# Fitting a Nanobody to a Campylobacter Amidotransferase Domain

The site on this target poses a mixed chemical problem. Greasy side chains on its helices sit among acids, a lysine and an asparagine, while a nearby loop offers mostly small, polar or backbone contacts. A binder has to cover the grease, match the charges and still lie close to the loop.

The target is the glutamine amidotransferase domain-containing protein from Campylobacter, and the binder is a nanobody. Everything said here about structure and binding is computed; none of it has been measured.

Target sequence: MKVGVISKLIKSSYGETMQAIDLRFCPILEQNGFKTNLLIYGKTPNLKELDAVIISGGNDLNSLISNDINAARDEFETIVLNECLKLNLPILGICKGAQSLANILGAKFKKIDNHVGVHEILWRNGKKFEVNSYHNWAIEYNLNGEILATSSDNTVEAFINNDKKIIGAMWHFEREETLSAASKEIFKIFKELK

Starting nanobody sequence: QVQLVESGGGSVQAGGSLRLSCAASGSTDSIDAMGWYRQAPGKQRELVAAIADAGFTNYADFVKGRFTISRDNAKNTVYLQMNSLKPEDTAVYYCKALLLSTSGGDRLEGYWGQGTQVTVSS

Backbone model:
């Protein structure tokens, strides 16, 4: 399954804007049946050659924390996501990428403090999983889609919209020492959107 | 080529409202998104709001529900409804269109309008 990957943006200590991605992100995807292709900011993506798009974590929504880096990422995401919706391409969002997709689905966001790295989620079938995430903004449940998983504070941890072929997860699969059952389930569902 | 013409700027007292318009003409069928940016004197240009062709929107955090971006596809026109205006909203507001290159280039194309002045007095 050929996937385009949207990386995060960072500034160097000298003010240079760079694309960055956790070195574990693409190798884990490739071990799980994806062929990854990093998308280049400022370049027209050839989405017709791809089966899907995956949006990495990092940065913040510009609607929550405005700065030039967050605006630039949101601008590129807007173009790519618009083209994905036109082409009916599946989209998976991870952490910040999930927030971008939740925003498209009309979600509201709640600021959270002292969010722990490892926490429990409740899957829609009643199973509990432990996941690793860090985020200052949680997704509230008023989105146009189906909720796949929640946390104990009634925030959305995973969601899907089958009509738009959108799936999001708020945790970072790339930070897991061994790919969790929750992350494997997300990949399985994402492949089925094809 | 895309041409953008802004209108609707002006002077208003704090708490007032303005509605900006941006009409796009030319090769408009390939526009992926349109948006509004603003530049106050001595500051860098910053995103205010954007709307994708598919209809989803993005806002800057300082908007805080005061502004609404919308579009009329029949007229290729994007609007920014600005309510509860504050003196710090004083800036030149620019319309921007983003589209895929139709000339075979690999780069994203961005087109800017000339800008319209918004002045909010205290």
């Amino acid at each position: 399954m050929k996937v385009g990957v949207i990386s995060k943006l960072i500034k160097s200590s000298y003010g240079e804007t760079m694309q960055a991605i956790d070195l574990r992100f693409c190798p884990i995807l490739e071990q799980n049946g994806f062929k990854t292709n990093l998308l280049i900011y400022g370049k027209t993506p050839n989405l017709k050659e791809l089966d899907a798009v995956i949006i990495s974590g990092g940065n913040d929504l510009n609607s929550l924390i405005s700065n030039d880096i967050n605006a630039a990422r949101d601008e590129f995401e807007t173009i790519v996501l618009n083209e994905c919706l036109k082409l009916n391409l599946p989209i998976l969002g991870i952490c910040k990428g999930a927030q971008s997709l939740a925003n498209i689905l009309g979600a509201k966001f709640k600021k959270i403090d002292n969010h722990v790295g490892v926490h429990e989620i409740l899957w829609r079938n009643g199973k509990k999983f432990e996941v690793n995430s860090y985020h200052n903004w949680a997704i509230e449940y008023n989105l146009n889609g189906e909720i796949l998983a929640t946390s104990s504070d009634n925030t959305v941890e995973a969601f899907i919209n089958n009509d738009k072929k959108i799936i999001g997860a708020m945790w970072h699969f790339e930070r897991e020492e061994t790919l969790s059952a929750a992350s494997k389930e997300i990949f399985k569902i994402f492949k089925e959107l094809k | 080529q895309v041409q953008l013409v802004e209108s609707g700027g002006g002077s208003v007292q704090a708490g007032g409202s303005l509605r900006l318009s941006c009409a796009a003409s030319g090769s408009t069928d390939s526009i992926d998104a349109m948006g509004w940016y603003r530049q106050a004197p001595g500051k860098q240009r910053e995103l205010v709001a954007a709307i994708a062709d598919a209809g989803f929107t993005n806002y800057a955090d300082f908007v805080k529900g005061r502004f609404t971006i919308s579009r009329d596809n029949a007229k290729n026109t994007v609007y920014l409804q600005m309510n509860s205006l504050k003196p710090e909203d004083t800036a030149v507001y620019y319309c921007k269109a983003l589209l895929l290159s139709t000339s075979g280039g690999d780069r994203l194309e961005g087109y800017w309008g000339q800008g319209t002045q918004v002045t909010v007095s205290s």

Residues are numbered sequentially along each chain. On the target, the helices supply E75, F76, T78, I79, L81, N82, E83, L85, K86, N103 and I104, and the loop supplies G42, K43 and T44. Each candidate below alters the baseline, meaning the best design so far.

## D53W, D106M and R107W

Relative to the baseline, would D53W in CDR2, together with D106M and R107W in CDR3, be expected to raise or lower binding to the target?

Lower it, most likely, and by a wide margin, so the starting design remains the baseline. There, D53 forms a salt bridge with target K86 and a backbone H-bond to N82. D106 packs against K43 and pairs backbone to backbone with T44, which R107 also reaches through its backbone. The model finds no trustworthy placement for the candidate, so its new contacts cannot be read. One likely factor is that W53 has no charge to offer K86, but the three changes cannot be separated.

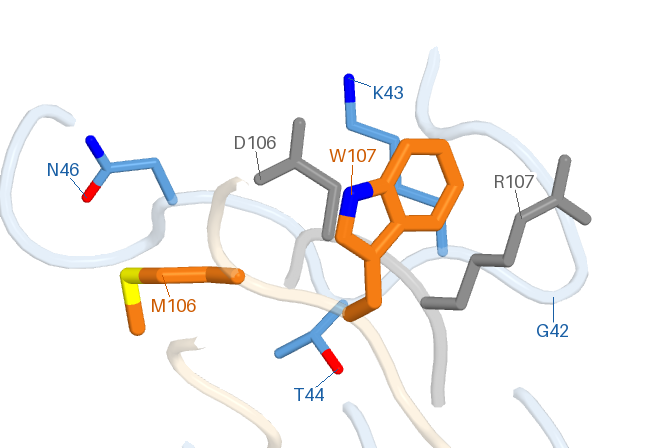
D106M and R107W near target residues G42, K43, T44 and N46, with the old side chains in gray, the new ones in orange and the target in blue. Each close-up shows one of several predicted models, with close polar atoms joined by dashes; the text follows the consensus of the predictions, so the two can differ.

## A54L

Briefly: A54L, in CDR2, and binding?

Improves it, by prediction, and L54 joins the baseline. A54 packs on target L85 and makes a backbone H-bond to N82. L54 keeps both and extends over N82 and K86, while L100 in CDR3 gains contact with P45. The larger hydrophobic side chain probably covers more of the surface around L85. As the only change, A54L earns the credit.

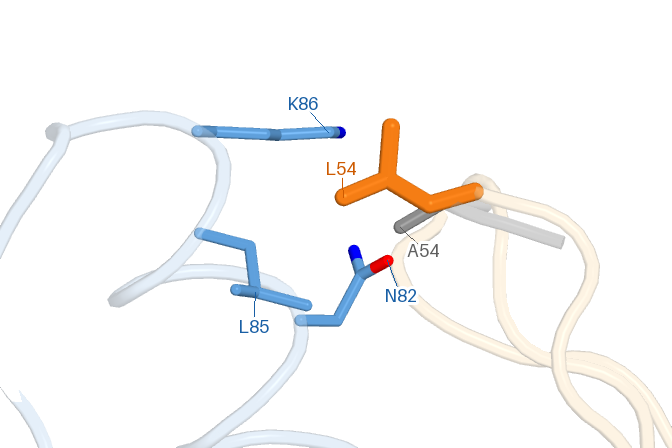
A54L beside target residues N82, L85 and K86.

## D32P, T102Y and G105S

Is the candidate with D32P in CDR1 and T102Y and G105S in CDR3 a gain or a loss for binding?

Seemingly a gain, by prediction, and all three changes are carried forward. On paper, much is given up. D32 hydrogen-bonds N82 and forms a salt bridge with K86, though it also sits near the like charge of E83; P32 makes only faint contact here. S105 loses a backbone pairing with T44, and L100 lets go of P45. In return, Y102 packs on T44, which T102 hardly met. Relief from the repulsion at E83 may help, but the contacts do not settle which change matters.

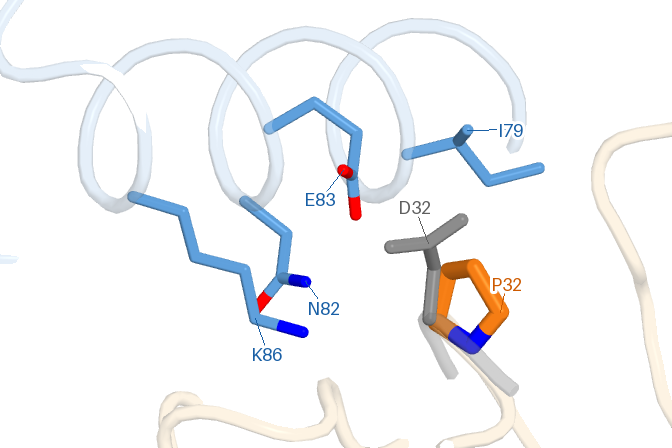
D32P beside target residues I79, N82, E83 and K86.

## D53E

What does D53E, in CDR2, do to the interaction with the target?

It tightens the interaction, the model predicts, and E53 enters the baseline. In the current baseline D53 has just its salt bridge with K86. E53 keeps that bridge, packs along K86 and hydrogen-bonds N82 through both side chain and backbone. It also comes close to E83, a like charge, yet the balance is still favorable. The same charge on a longer side chain probably reaches this patch better.

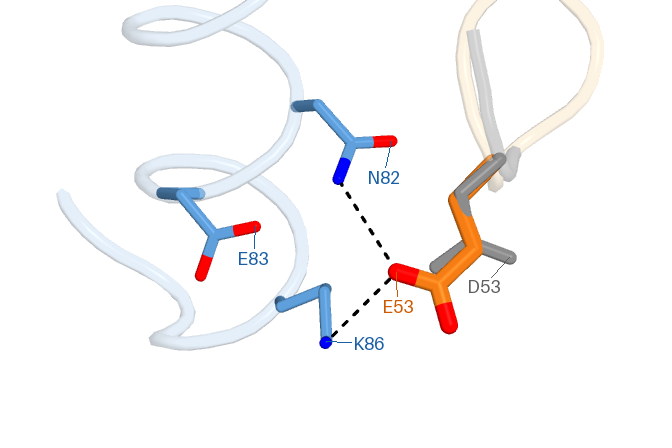
D53E beside target residues N82, E83 and K86.

## A33L

Relative to the baseline, would A33L in CDR1 be expected to raise or lower binding?

Neither; the prediction is essentially unchanged, and A33 stays. A33 only grazes T78 and I79, whereas L33 packs on both and on E75. More hydrophobic contact brings no visible benefit by itself, and the contacts do not say why.

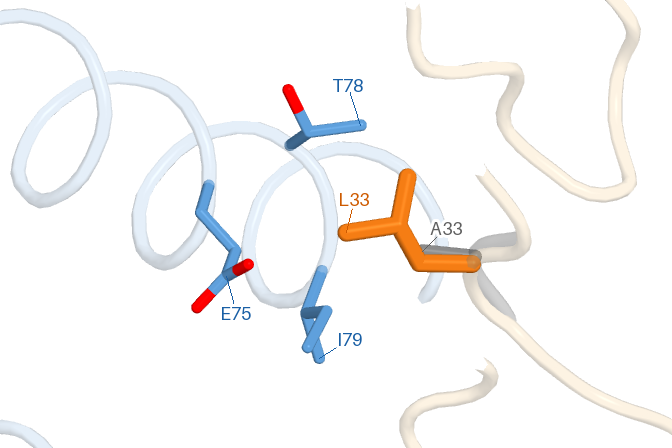
A33L beside target residues E75, T78 and I79.

## P32T, L54N and N58S

Briefly: P32T in CDR1, with L54N and N58S in CDR2, and binding?

Impairs it, by prediction, and severely; the baseline stands. P32 has little contact to lose. L54, however, covers N82, L85 and K86, and N58 hydrogen-bonds T78 and N103. The candidate has no reliable modelled placement. Swapping greasy L54 for polar asparagine probably suits L85 poorly, though the loss belongs to the set as a whole.

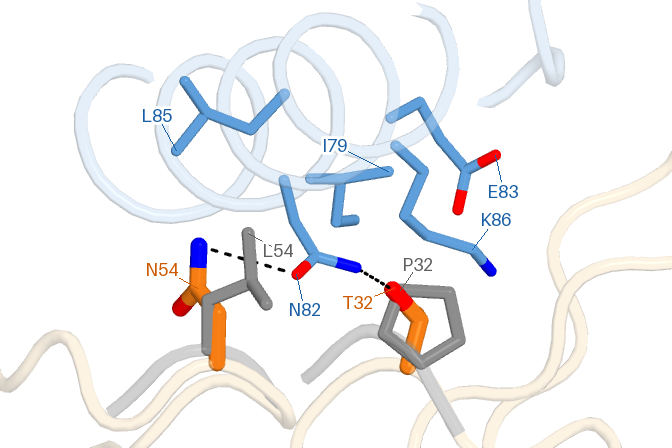
L54N and P32T near target residues I79, N82, E83, L85 and K86.

## F56P, T57N and Y102N

Would you call F56P and T57N in CDR2, joined by Y102N in CDR3, a gain or a loss for binding?

Seemingly a loss, and a large one in the predictions, so none of the three is kept. F56 lies across T78, L81, N82, L85 and I104, T57 makes a backbone H-bond to N103, and Y102 packs on T44. With the changes in place, the model cannot position the nanobody with any confidence. Proline is smaller than phenylalanine and not aromatic, so it probably leaves much of that greasy patch uncovered. How much the other two changes add is unknown.

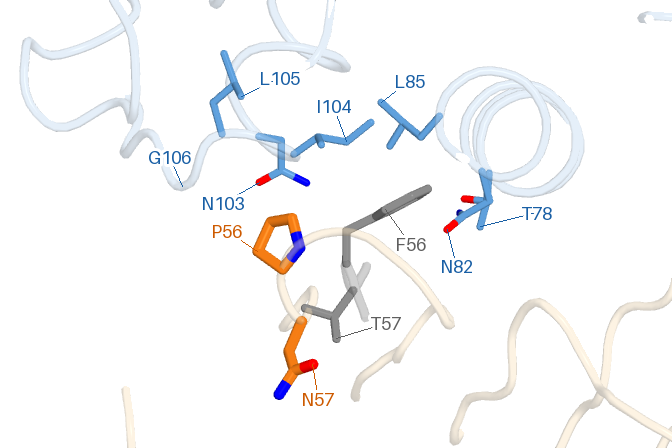
F56P and T57N near target residues T78, N82, L85, N103, I104, L105 and G106.

## G110R

What does G110R, late in CDR3, do to the interaction with the target?

Nothing notable; the interaction is predicted to hold as before, and G110 is retained. G110 has no lasting contact with the target, while R110 forms a salt bridge with E75. That acid already has a salt bridge with the binder's K96 and an H-bond from Y37, so another partner may add little.

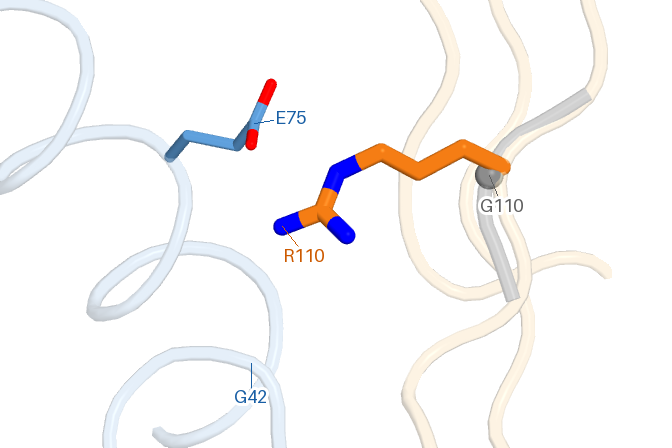
G110R beside target residues G42 and E75.

## L54Y, Y102I and D106A

Relative to the baseline, would L54Y in CDR2, with Y102I and D106A in CDR3, be expected to raise or lower binding?

Lower it, most likely, and by a lot; the baseline is untouched. Y54 keeps the listed contacts of L54 with N82, L85 and K86. The visible losses lie elsewhere: I102 has no steady hold on T44, A106 gives up K43 and a backbone pairing with T44, E53 no longer packs along K86, and L100 leaves I79. Weaker contact with the loop may contribute, but the candidate does not show which change does the harm.

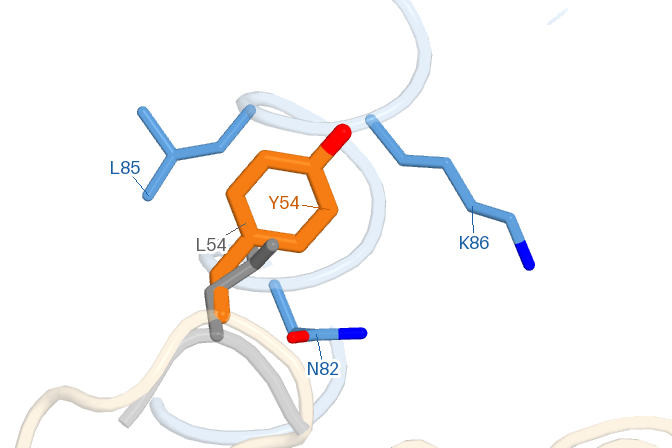
L54Y beside target residues N82, L85 and K86.

## S30N

Briefly: S30N, in CDR1, and binding?

No effect that the prediction can resolve, so S30 stays. S30 hydrogen-bonds K86; N30 merely brushes K86 and E83, while neighboring P32 now packs on N82. Losing the bond may cost little because E53 still holds K86 with an opposite charge.

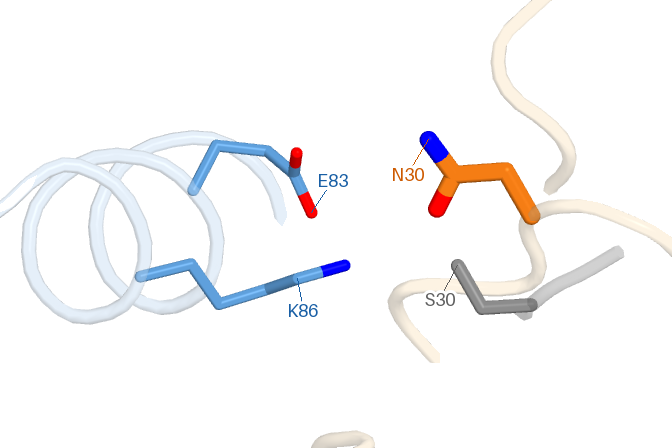
S30N beside target residues E83 and K86.

## S30N, A33L and D106N

Is the candidate combining S30N and A33L in CDR1 with D106N in CDR3 a gain or a loss?

Seemingly neither; the model calls it a wash, and the baseline carries on. N30 again loses the H-bond to K86, and L33 again packs on E75, T78 and I79. N106 keeps its backbone pairing with T44 but drops the contact with K43. T57 and N58 also lose their H-bonds to N103. Gains and losses may cancel, but the contacts cannot confirm it.

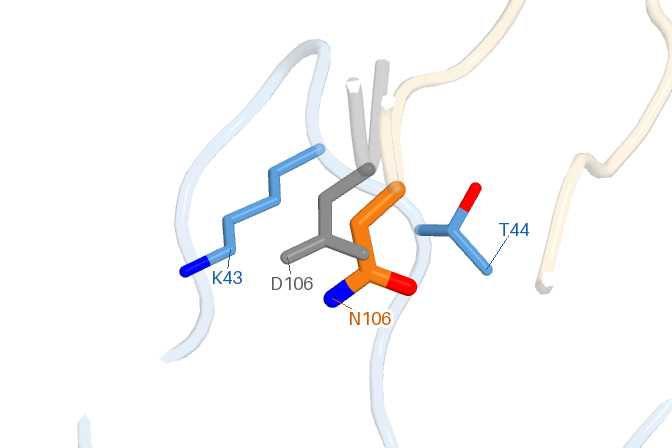
D106N beside target residues K43 and T44.

## F56S

What does F56S, in CDR2, do to the interaction with the target?

It loosens the interaction drastically, by prediction, and F56 remains. F56 spans T78, L81, N82, L85 and I104. With S56, the model no longer offers a dependable placement. A small polar side chain probably cannot replace a broad aromatic one over this greasy patch. Here the change stands alone, so the predicted loss can be assigned to position 56.

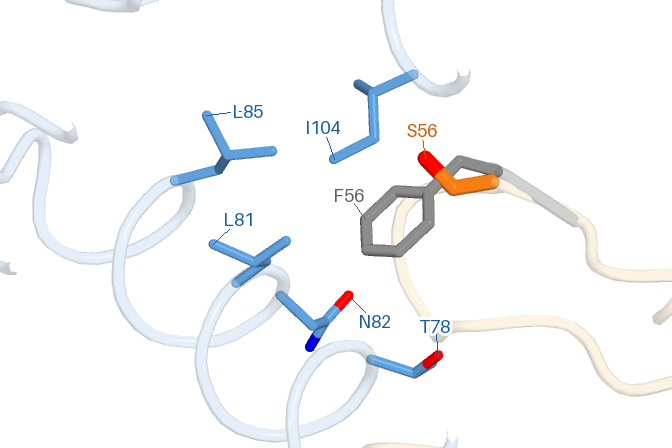
F56S, laid onto the earlier design's pose, near target residues T78, L81, N82, L85 and I104.

## A33L, L98V and R107E

Relative to the baseline, would A33L in CDR1, with L98V and R107E in CDR3, be expected to raise or lower binding?

Raise it, most likely, and all three changes enter the baseline. L33 packs on E75, T78 and I79. V98 keeps I79 but gives up E75, L100 leaves I79, and E107 grazes G42, K43 and T44 just as R107 did. A33L is neutral alone, so the gain seems to need L98V, R107E or the combination. The contacts do not reveal which.

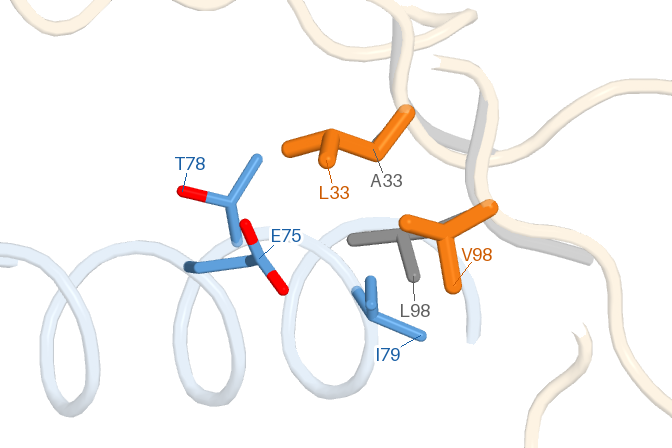
A33L and L98V near target residues E75, T78 and I79.

## A52E

Briefly: A52E, in CDR2, and binding?

Impairs it, by prediction, and heavily; A52 is kept. A52 packs on N82. E52 packs on N82 and T78, but its neighbors pay: E53 loses its backbone H-bond to N82, L54 its packing on N82, and F56 its packing on T78. A larger, charged side chain probably crowds a spot that suits a small one.

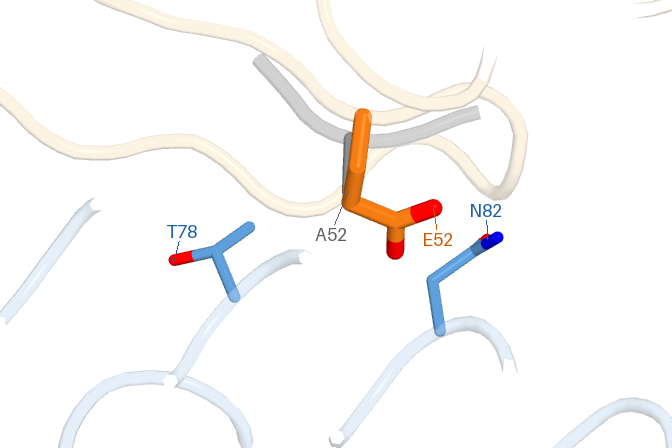
A52E beside target residues T78 and N82.

## D106Q

Would you count D106Q, in CDR3, as a gain or a loss for binding?

Seemingly neither; the predicted difference is negligible, and D106 stays. D106 packs on K43 and makes backbone H-bonds with T44. Q106 keeps the backbone bonds and loses only the packing, which suggests that contact with K43 matters little.

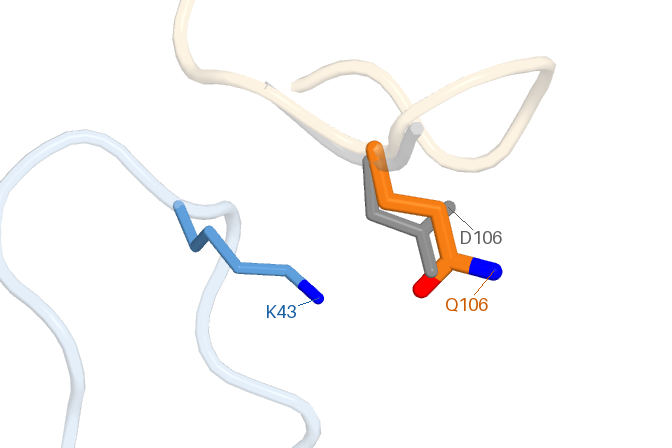
D106Q beside target residue K43.

## E53S, F56Y and K96N

What do E53S and F56Y in CDR2, with K96N in CDR3, do to the interaction with the target?

They loosen it greatly, by prediction, and the baseline holds. E53 bridges to K86 and hydrogen-bonds N82, F56 covers the greasy patch, and K96 forms a salt bridge with E75. No credible placement emerges for the candidate. Two charged partners vanish at once, which probably hurts, but the share owed to each change, including the milder F56Y, is unknown.

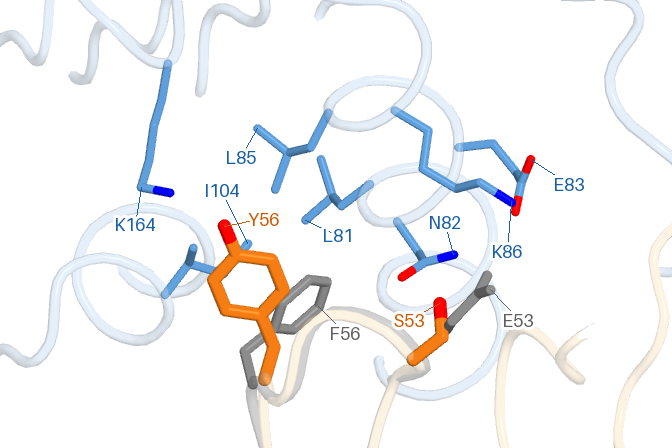
F56Y and E53S, laid onto the earlier design's pose, near target residues L81, N82, E83, L85, K86, I104 and K164.

## L108P

Relative to the baseline, would L108P in CDR3 be expected to raise or lower binding?

Lower it, most likely, and by a large amount, so L108 stays. L108 pairs backbone to backbone with G42 and packs on G42, K43, T44, F76 and I79. P108 keeps only the packing on G42, K43 and T44, and S101 loses its backbone H-bond to T44. L100 regains I79, without rescuing the candidate. Proline's smaller side chain probably cannot fill leucine's place against F76 and I79.

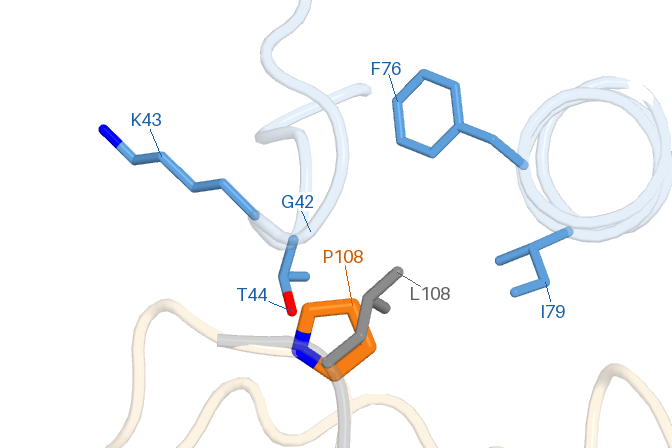
L108P beside target residues G42, K43, T44, F76 and I79.

## The best design and what this target wants

The best design is the baseline that took in A33L, L98V and R107E. It also carries D32P, D53E, A54L, T102Y and G105S, and it is predicted to bind far better than the starting nanobody.

Final nanobody sequence: QVQLVESGGGSVQAGGSLRLSCAASGSTDSIPLMGWYRQAPGKQRELVAAIAELGFTNYADFVKGRFTISRDNAKNTVYLQMNSLKPEDTAVYYCKAVLLSYSGSDELEGYWGQGTQVTVSS

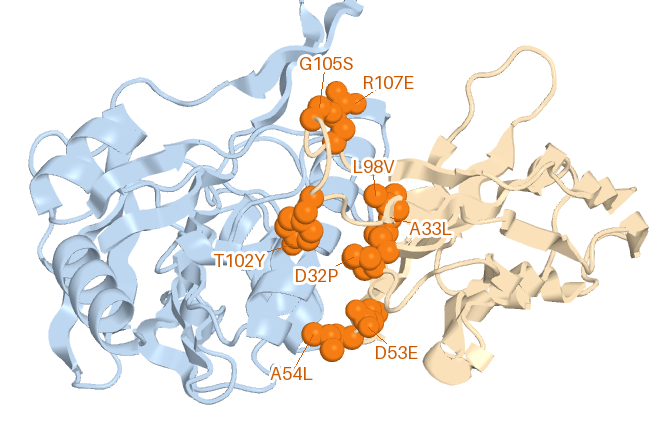
The whole final complex, with the target in pale blue, the binder in pale orange and the side chains that differ from the start as orange spheres.

The predictions favor a CDR2 that meets the helices with both grease and charge. Position 56 wants a broad aromatic side chain over T78, L81, L85 and I104; serine alone undoes the predicted binding, while proline and tyrosine fail only in company. Position 54 favors leucine over alanine, and asparagine and tyrosine there appear only in losing sets. Position 53 favors an acid facing K86, with glutamate ahead of aspartate. Position 52 should stay small, since glutamate there is costly.

In CDR3, the predictions favor leucine at 108, touching both the loop and the helices, and advise against proline there. K96 is a sensible partner for E75, though its loss is tested only alongside others. Position 106 tolerates glutamine, and asparagine does no net harm in a set, so its side chain seems less important than its backbone contact with T44.

Some lessons stay open. The benefits of P32, Y102 and S105 arrive together, as do those of V98 and E107 with L33. Nor does an added contact guarantee a gain: A33L and G110R each add some alone, with no predicted benefit. The safest reading is to protect the greasy and charged contacts of CDR2 and the leucine at 108 before seeking new ones at the edges.